# Substitutions in an antibody Fv against an HNH nuclease domain protein

## The starting design

The starting design was an antibody Fv modelled against an HNH nuclease domain-containing protein from Mycoplasmopsis cynos. It sat across surface loops and a neighbouring helix, with the heavy chain providing most of the interface. All structures and binding effects described here were computed, not measured.

Target: MMDKNKVWASVKSNQNGNKKRDFAGRIMDKSAYGDPNSEFCWNIDHILPVSCGGKDELENFIAVHCETNTEKANKFPHFKANNKSFEIRRSNKGFNKYEIVRIK

Starting design: VH: QVQLQQSGPRLVRPSQTLSLTCAISGDSSSSIRSRHSWIRQSPSRGLEWLGRTSYFNKWYDDYAVSVKSRITVNPDTSRNQFTLQLNSVTPEDTALYYCARKDFNEDGSSGTIHYWGQGTLVTVSS VL: QSALTQPASVSGSPGQSITISCTGTSSDVGDDLFVSWYQQHPDKAPKVLLYEVSERPSGVSSRFSGSKSGNTASLTISGLQAEDQADYHCSSYQQGLGIVFGGGTKLTVL

Predicted starting complex, target first:
């Protein structure tokens, strides 16, 4: 079972609080999990899509704004979100096997 | 280019329902993820967001506290339109009304509105 | 009144720079919130000028720039031109309240 509190806690932030940014810069509010009416809506998604062999494990989870999540979808290795370009690639640095890197 | 064209009456009597229609054209994309808002403007209150309807996996409505007991925003996908209904109007509802749209694929952050209708001045008076 | 406070009017001469402020609370303008700016000419609908505090849509002149410090967002117009005479509105999204607009600022160009 996914632990949304652990995934939320993993998001980098300059402050402790209810608002954090996803990798594309969109603002999420902790209390807006799964709330499509909120402009701060967020969900848990896979860094590597399941359709591409991504596993249901904490090492492959990311908190993502609902609009960013829709833009990412199951695309691999490239996608655009929030007018920025990204690549999903293998990580050779630590816990996660895959990472999302801004390329433009 | 998406364009919004408004229609509806310009004079409404107190206690009646204000109804406006916003027709959408120029949308050649089948992108359905969007937010459709109504905003009004008056000299005393400035720009005031009234509410919206948004499509994700179903329609979600979000209304400003000041009008939520009286407002309905309805999509009409068969005619590519959406409507405002504001019940029990008073002279304080006299304003220039805009329909507005944000597509999820457009530039902008939360709360940014990219497309605006031409505006409809509605007077509420006996 | 709105929760976002703007000066009612500002003025400047052609070629000058002017700044319009938009002040609120940490829940609407603070470090975690995005601010948008709209330009509105007489008898026209508002047009997006800036989003995400400082980002310009395609087609908006680089003479328009934005910043935020504490609870105050600022729109700066450099090289002021006659066509910049308009009303300017700031906005932010606030969960529970929706989109909140400032009171608007009338810019007069001499």
């Amino acid at each position: 079972m996914m632990d949304k509190n652990k995934v939320w806690a993993s998001v980098k932030s300059n402050q402790n609080g209810n608002k954090k940014r996803d990798f594309a810069g969109r603002i999420m509010d902790k209390s807006a999990y799964g709330d499509p009416n909120s402009e701060f809506c967020w969900n848990i998604d896979h860094i590597l899509p399941v359709s591409c062999g991504g596993k249901d494990e904490l090492e492959n989870f990311i908190a993502v704004h609902c609009e960013t999540n829709t833009e990412k979808a199951n695309k691999f290795p490239h996608f655009k979100a929030n007018n920025k370009s990204f690549e999903i690639r293998r990580s050779n640095k630590g816990f996660n096997k895959y990472e999302i890197v801004r390329i433009k | 280019q998406v364009q919004l064209q408004q229609s509806g009456p310009r004079l409404v009597r107190p206690s009646q329902t204000l109804s406006l229609t916003c027709a959408i054209s120029g949308d050649s994309s089948s992108s359905i993820r969007s937010r459709h808002s109504w905003i009004r403007q008056s000299p005393s209150r400035g720009l005031e967001w009234l509410g919206r309807t948004s499509y994700f996996n179903k329609w979600y409505d979000d209304y400003a506290v000041s009008v939520k007991s009286r407002i309905t925003v309805n999509p009409d996908t068969s005619r590519n339109q959406f409507t405002l209904q504001l019940n029990s109007v008073t002279p304080e509802d006299t304003a220039l009304y805009y329909c507005a749209r944000k597509d999820f694929n457009e530039d902008g952050s939360s709360g940014t509105i990219h497309y605006w209708g031409q505006g409809t001045l509605v007077t509420v008076s006996s | 009144q709105s929760a976002l406070t703007q000066p009612a009017s500002v003025s400047g001469s052609p070629g000058q720079s002017i700044t319009i402020s938009c002040t609120g609370t940490s829940s609407d303008v603070g470090d975690d919130l995005f601010v948008s700016w709209y330009q509105q000419h007489p008898d026209k609908a508002p047009k997006v000028l800036l989003y995400e505090v400082s980002e310009r849509p395609s087609g908006v002149s680089s003479r328009f720039s934005g910043s935020k410090s504490g609870n105050t967002a600022s729109l700066t117009i450099s090289g002021l031109q006659a066509e910049d005479q308009a009303d300017y509105h700031c906005s932010s999204y606030q969960q529970g309240l929706g989109i909140v607009f400032g009171g608007g600022t009338k810019l007069t160009v001499l």

Binder residues carry the prefix H: or L: for the heavy or light chain, and residues without a prefix belong to the target. Numbering is sequential along each chain.

In CDR-H1, H:Arg35 formed salt bridges with target Glu39 and Glu67, while H:Arg33 rested against Thr70. In CDR-H2, H:Arg52 also paired with Glu39, and H:Phe56 and H:Tyr60 lay against Pro36. CDR-H3 met Glu67 through H:Lys102 and H:Phe104, Glu39 through H:Ser110 and H:Gly111, and Asn83 through H:Asp107. On the light chain, L:Phe34 touched Ile27, L:Tyr93 covered Glu39 and Phe40, and L:Gln95 hydrogen-bonded to Ser31 and Ser38.

Each variant was made from, and compared with, the working design, meaning the best found up to that point.

## H:arginine 35 to serine

Changing H:arginine 35 to serine made predicted binding much weaker. The arginine had lain against Glu39 and formed salt bridges to it and to Glu67, and the variant could not be placed reliably on the target. A short, neutral serine probably lacked both the reach and the charge to link these carboxylates. The starting design remained the working design.

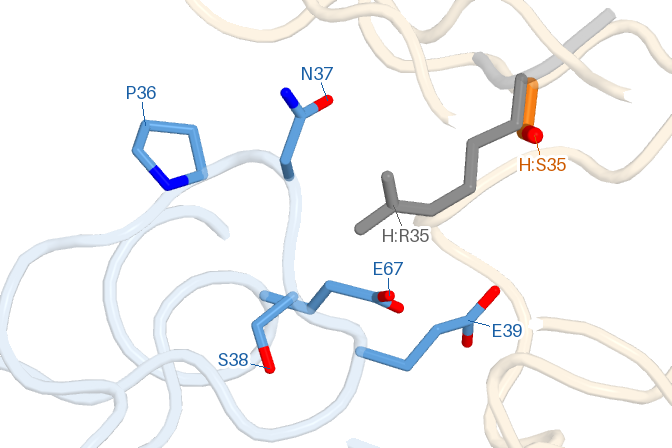
H:arginine 35 to serine, with the old side chain in gray, the new one in orange, and target residues including Glu39 and Glu67 in blue. Dashes in these pictures mark polar contacts in a single prediction; some don't hold up in repeat predictions, and the text doesn't count them.

## H:arginine 35 to glutamine and H:aspartate 61 to serine

A variant combining H:arginine 35 to glutamine with H:aspartate 61 to serine ranked far worse, and its binding geometry was uncertain. Glutamine can donate hydrogen bonds but cannot replace a salt bridge. Because H:Asp61 had bonded to Asn37 through its own backbone, the lost arginine seemed the likelier cause, although the effects were not separated.

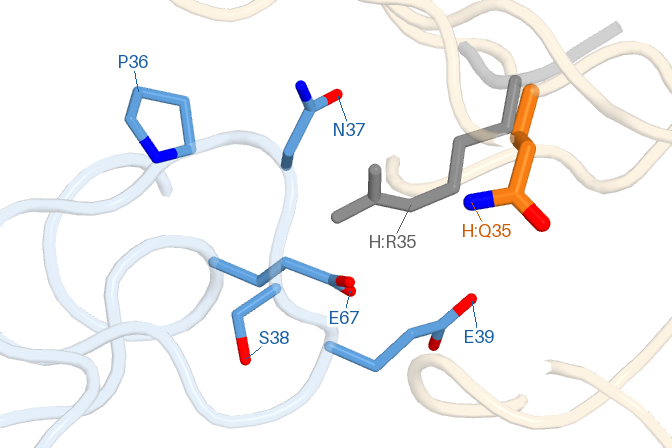
H:arginine 35 to glutamine, beside target Pro36 through Glu39 and Glu67.

## H:lysine 102 to serine

With H:lysine 102 to serine, the Fv was expected to be a much weaker binder. The lysine had paired with Glu67, and no dependable complex emerged without it. This suggested that H:Arg35 alone was an insufficient partner for that glutamate.

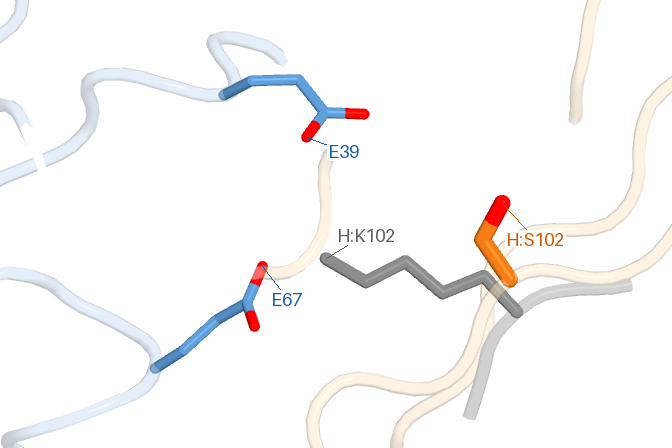
H:lysine 102 to serine, with target Glu39 and Glu67.

## H:aspartate 61 to threonine and H:phenylalanine 104 to asparagine

Together, H:aspartate 61 to threonine and H:phenylalanine 104 to asparagine left predicted binding about the same. The backbone hydrogen bond to Asn37 faded to a glancing contact, and where H:Phe104 had pressed against Glu67, the asparagine only grazed Asn83.

The Fv also shifted. H:Arg33 left Thr70, and H:Arg35 and H:Arg52 lost their close packing with Glu39. In exchange, H:Phe56 reached Cys66, while L:Asp32 met Gly17 and hydrogen-bonded to the Asn18 backbone. Gains and losses may have cancelled, and neither substitution was kept.

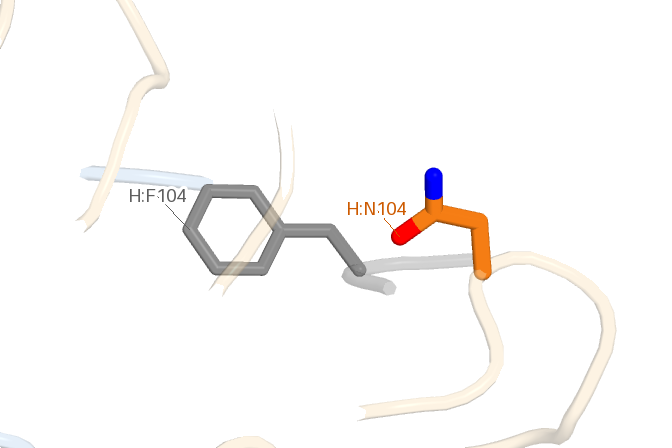
H:phenylalanine 104 to asparagine, with no target residue near enough to be drawn.

## H:tyrosine 60 to phenylalanine and H:serine 110 to aspartate

The variant carrying H:tyrosine 60 to phenylalanine and H:serine 110 to aspartate was predicted to bind far worse, and had no well-defined placement. Phenylalanine retained the ring that had touched Pro36. H:Ser110 had hydrogen-bonded to the Glu39 backbone, so aspartate would bring a negative charge beside an acidic residue. Repulsion was a plausible cause, though the missing tyrosine hydroxyl could also have mattered.

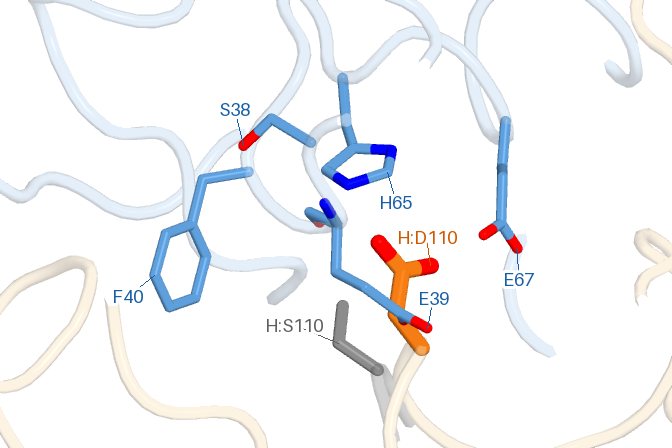
H:serine 110 to aspartate, near target Glu39, Phe40 and Glu67.

## H:arginine 52 to tyrosine and L:aspartate 32 to methionine

Pairing H:arginine 52 to tyrosine with L:aspartate 32 to methionine gave much weaker predicted binding and no trustworthy model of the complex. H:Arg52 had supplied a salt bridge to Glu39 and a hydrogen bond to the Asn37 backbone, whereas L:Asp32 had only brushed Lys19. The bulky, neutral tyrosine was therefore the stronger suspect, but it was not tested alone.

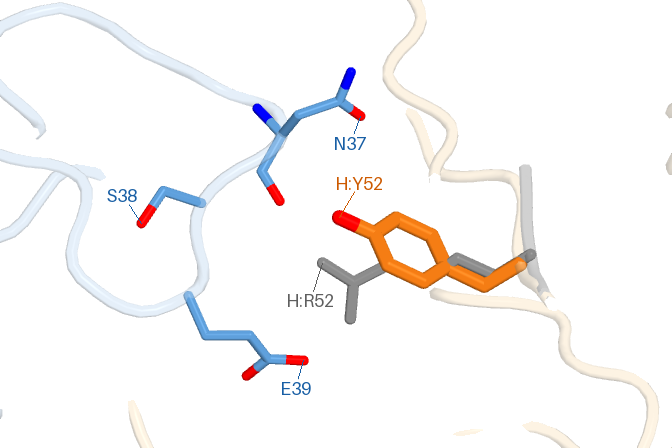
H:arginine 52 to tyrosine, with target Asn37, Ser38 and Glu39.

## H:serine 110 to threonine and H:glycine 111 to histidine

After H:serine 110 to threonine and H:glycine 111 to histidine, the design ranked worse. The threonine lay against Glu67, giving up the serine's contacts with Glu39. The histidine leaned on Glu39 and hydrogen-bonded to it, replacing the glycine's backbone bond. Elsewhere H:Asp62 gained contact with Asn37, but H:Arg35 lost its packing and salt bridge with Glu39. The larger side chains may have disrupted a charge pair worth more than the new contacts.

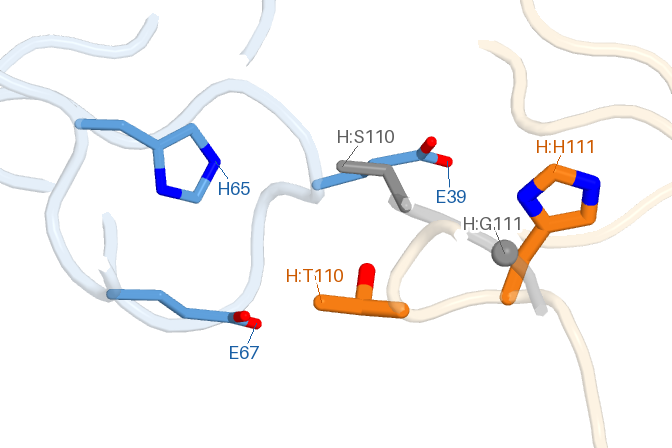
H:serine 110 to threonine and H:glycine 111 to histidine, with target Glu39, His65 and Glu67.

## H:arginine 35 to tryptophan and L:aspartate 31 to serine

Introducing H:arginine 35 to tryptophan and L:aspartate 31 to serine produced a variant expected to be a far weaker binder. Its position on the target was unresolved. L:Asp31 had made no consistent contact, which pointed tentatively to the tryptophan, a large side chain with no charge to offer Glu39 or Glu67.

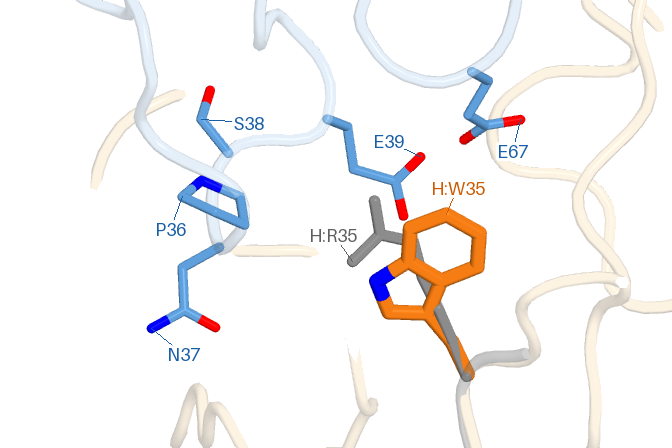
H:arginine 35 to tryptophan, near target Glu39 and Glu67.

## H:arginine 35 to asparagine

The single substitution H:arginine 35 to asparagine ranked far worse and yielded no convincing complex. As with serine, a short polar group apparently could not stand in for the salt bridges to Glu39 and Glu67.

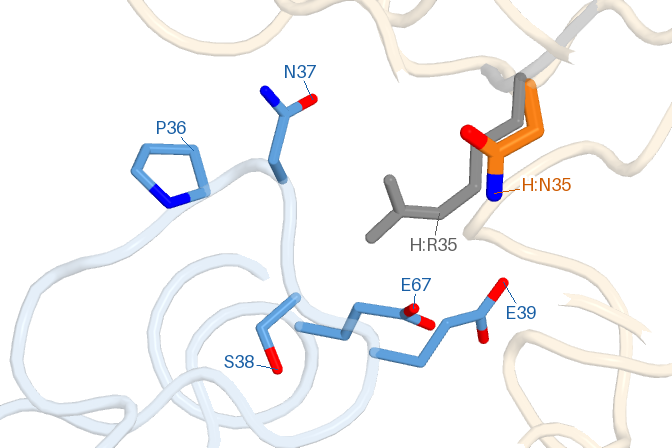
H:arginine 35 to asparagine, beside target Pro36 through Glu39 and Glu67.

## H:tyrosine 60 to glycine and L:tyrosine 93 to histidine

With H:tyrosine 60 to glycine and L:tyrosine 93 to histidine, predicted binding was much weaker, and the new contacts could not be assigned. Glycine removed the ring that had rested on Pro36, while histidine offered a smaller, more polar ring to Glu39 and Phe40. Either loss of aromatic surface, or added backbone flexibility from glycine, could have been responsible.

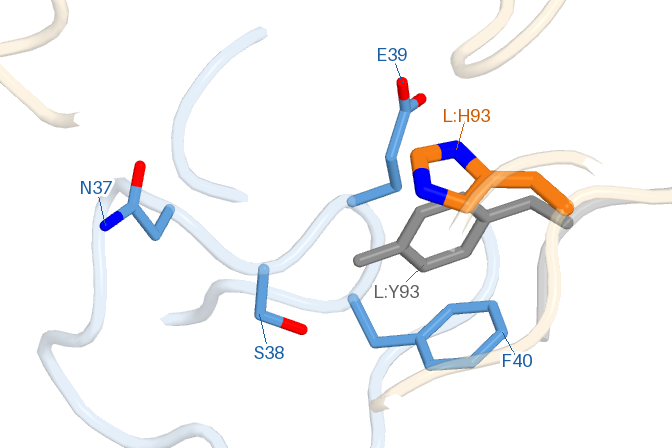
L:tyrosine 93 to histidine, with target Asn37 through Phe40.

## H:tyrosine 60 to arginine and H:serine 110 to valine

An Fv bearing H:tyrosine 60 to arginine and H:serine 110 to valine was predicted to bind much worse, with no settled orientation. Proline stacks well against aromatic rings, so arginine may have suited Pro36 poorly. Valine, meanwhile, had no hydroxyl to offer the Glu39 backbone. The result did not distinguish these explanations.

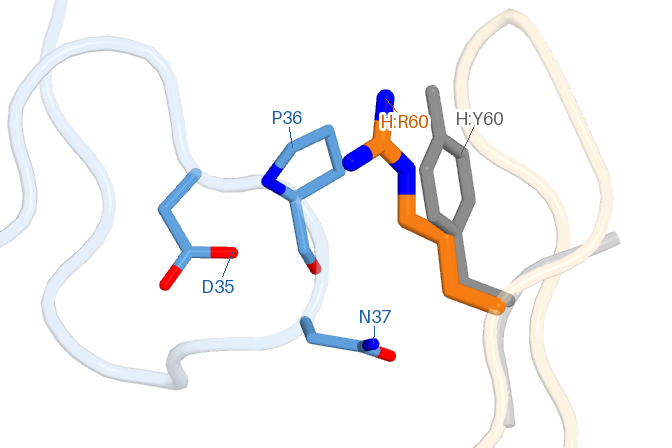
H:tyrosine 60 to arginine, with target Asp35, Pro36 and Asn37.

## H:arginine 52 to lysine

Changing H:arginine 52 to lysine left the ranking essentially unchanged. Lysine preserved the hydrogen bond to the Asn37 backbone but lost the packing and salt bridge with Glu39. H:Arg33 also left Thr70, while H:Phe56 met Cys66, H:Asp62 met Asn37 and L:Asp32 met Gly17. This particular salt bridge thus seemed dispensable, perhaps because the new contacts compensated. The working design kept its arginine.

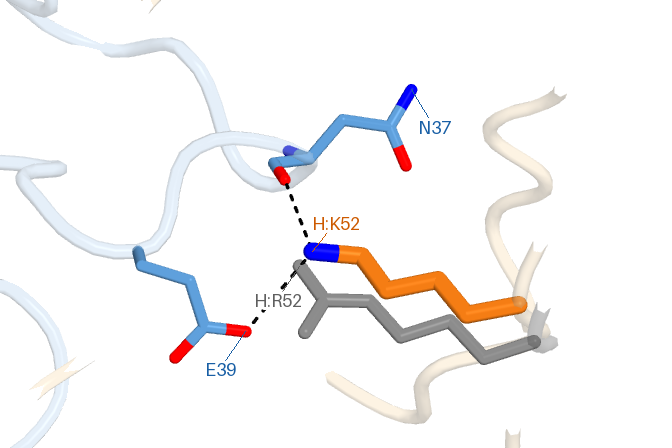
H:arginine 52 to lysine, with target Asn37 and Glu39.

## H:arginine 33 to isoleucine and H:arginine 52 to lysine

When H:arginine 33 to isoleucine accompanied H:arginine 52 to lysine, the variant ranked far worse and could not be positioned with confidence. Lysine alone had been tolerated, which implicated the isoleucine or the combination. The contacts did not explain the size of the drop, since the lysine-only variant had also lost the contact between H:Arg33 and Thr70.

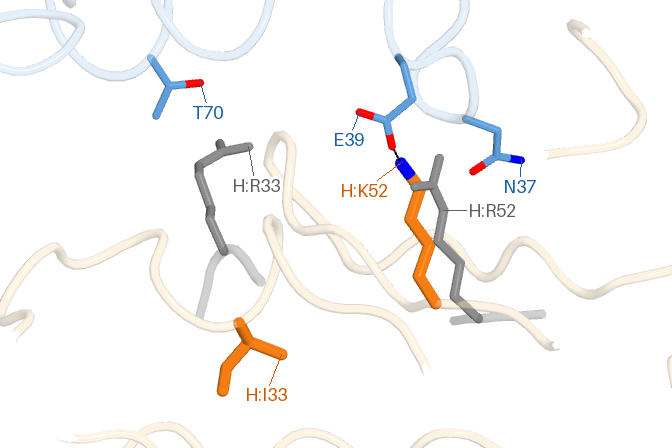
H:arginine 33 to isoleucine and H:arginine 52 to lysine, with target Asn37, Glu39 and Thr70.

## H:arginine 35 to tyrosine

The substitution H:arginine 35 to tyrosine greatly weakened predicted binding and left the complex ill-defined. Tyrosine is long and carries a hydrogen-bond donor, so the result suggested that reach without positive charge did not satisfy Glu39 and Glu67.

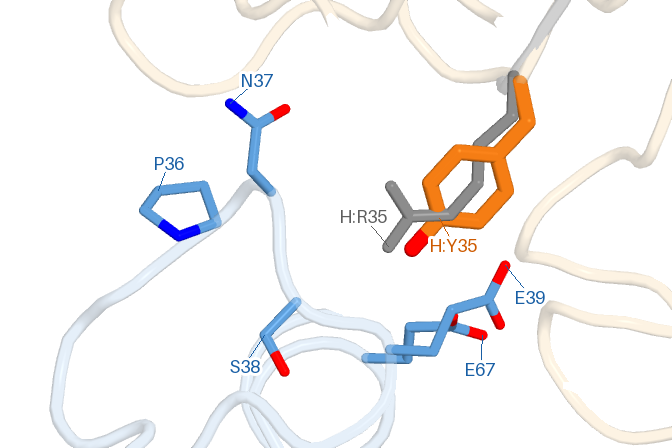
H:arginine 35 to tyrosine, near target Glu39 and Glu67.

## H:arginine 35 to histidine and H:tyrosine 60 to methionine

The variant with H:arginine 35 to histidine and H:tyrosine 60 to methionine was expected to be a much weaker binder. No reliable arrangement was found. Histidine is mostly uncharged at neutral pH and probably could not sustain the salt bridges, while methionine offered Pro36 no ring. Both may have contributed, and the working design was still the starting Fv.

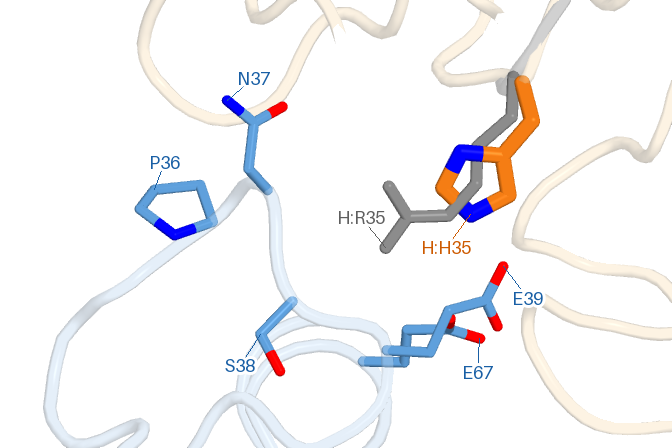
H:arginine 35 to histidine, beside target Pro36 through Glu39 and Glu67.

## H:lysine 102 to arginine

With H:lysine 102 to arginine, predicted binding was stronger. The salt bridge to Glu67 persisted, and contacts appeared between H:Phe56 and Cys66 and between H:Asp62 and Asn37. Those additions had also occurred with H:Lys52 without a net benefit, so the gain may have come from arginine's flat guanidinium group, whose geometry matches a carboxylate well. This variant became the working design.

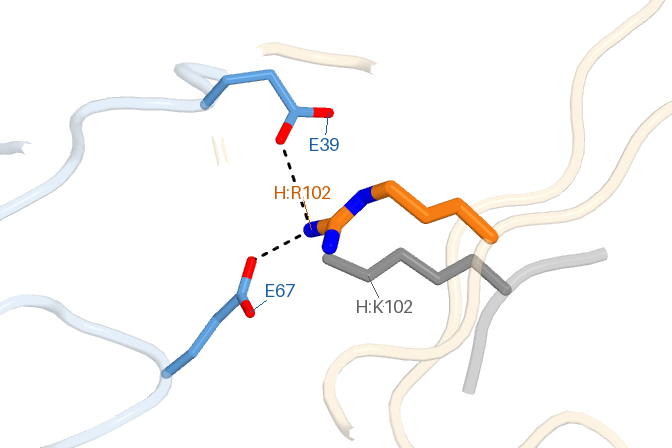
H:lysine 102 to arginine, with target Glu39 and Glu67.

## H:arginine 33 to phenylalanine and L:aspartate 32 to glutamate

Adding H:arginine 33 to phenylalanine and L:aspartate 32 to glutamate gave a variant predicted to bind better than the H:Arg102 working design. Where the arginine had touched only Thr70, the phenylalanine lay across Glu67, Thr70 and Glu71. L:Glu32 stayed peripheral, skimming Gln15 as well as Lys19.

L:Tyr93 gained a hydrogen bond to the Glu39 backbone, while H:Arg35 lost one to the Pro36 backbone, H:Phe56 left Pro36 and H:Asp62 left Asn37. Broader coverage of the helix plausibly explained the gain, although neither substitution was isolated. Both were kept.

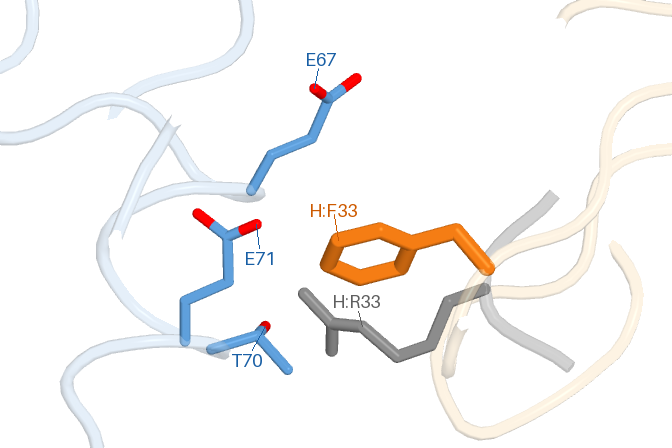
H:arginine 33 to phenylalanine, with target Glu67, Thr70 and Glu71.

## The final design

The best design carried H:lysine 102 to arginine, H:arginine 33 to phenylalanine and L:aspartate 32 to glutamate. It ranked far better than the start, and its interface was predicted with confidence.

Final design: VH: QVQLQQSGPRLVRPSQTLSLTCAISGDSSSSIFSRHSWIRQSPSRGLEWLGRTSYFNKWYDDYAVSVKSRITVNPDTSRNQFTLQLNSVTPEDTALYYCARRDFNEDGSSGTIHYWGQGTLVTVSS VL: QSALTQPASVSGSPGQSITISCTGTSSDVGDELFVSWYQQHPDKAPKVLLYEVSERPSGVSSRFSGSKSGNTASLTISGLQAEDQADYHCSSYQQGLGIVFGGGTKLTVL

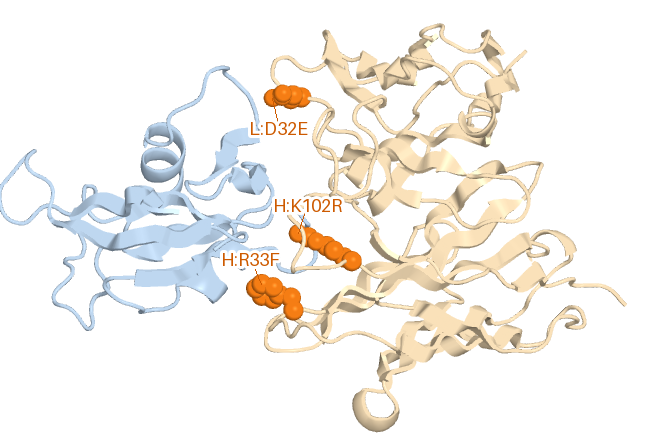
The final complex, with the target in pale blue, the binder in pale orange and the side chains that differ from the start as orange spheres.

## What this target wants from a binder

Above all, the predictions favored long, positively charged side chains facing Glu39 and Glu67. H:Arg35 bridged both, and every variant that replaced it ranked far worse. At H:102, arginine was preferred to lysine, despite lying near target Arg26 in the final model, and serine fared far worse. H:52 accepted arginine or lysine, both of which bonded to the Asn37 backbone.

Around these charges, the favored design placed aromatic rings: H:Phe33 across the helix, H:Phe56 and H:Phe104 against Glu67, H:Tyr60 on Pro36, and L:Tyr93 over Ser38, Glu39 and Phe40. The evidence here was less direct, since none was changed alone, and one variant lost H:Phe104 at no net cost. The small residues H:Ser110 and H:Gly111 fitted close to Glu39. At the edge, L:Asp31 and L:Glu52 formed modelled salt bridges with Lys19 and Arg21, respectively, though their individual value was untested.

The predictions argued against neutral replacements for the central basic residues. More tentatively, from paired substitutions, they disfavored larger or acidic side chains at H:110, added bulk at H:111, isoleucine at H:33, and replacing H:Tyr60 or L:Tyr93.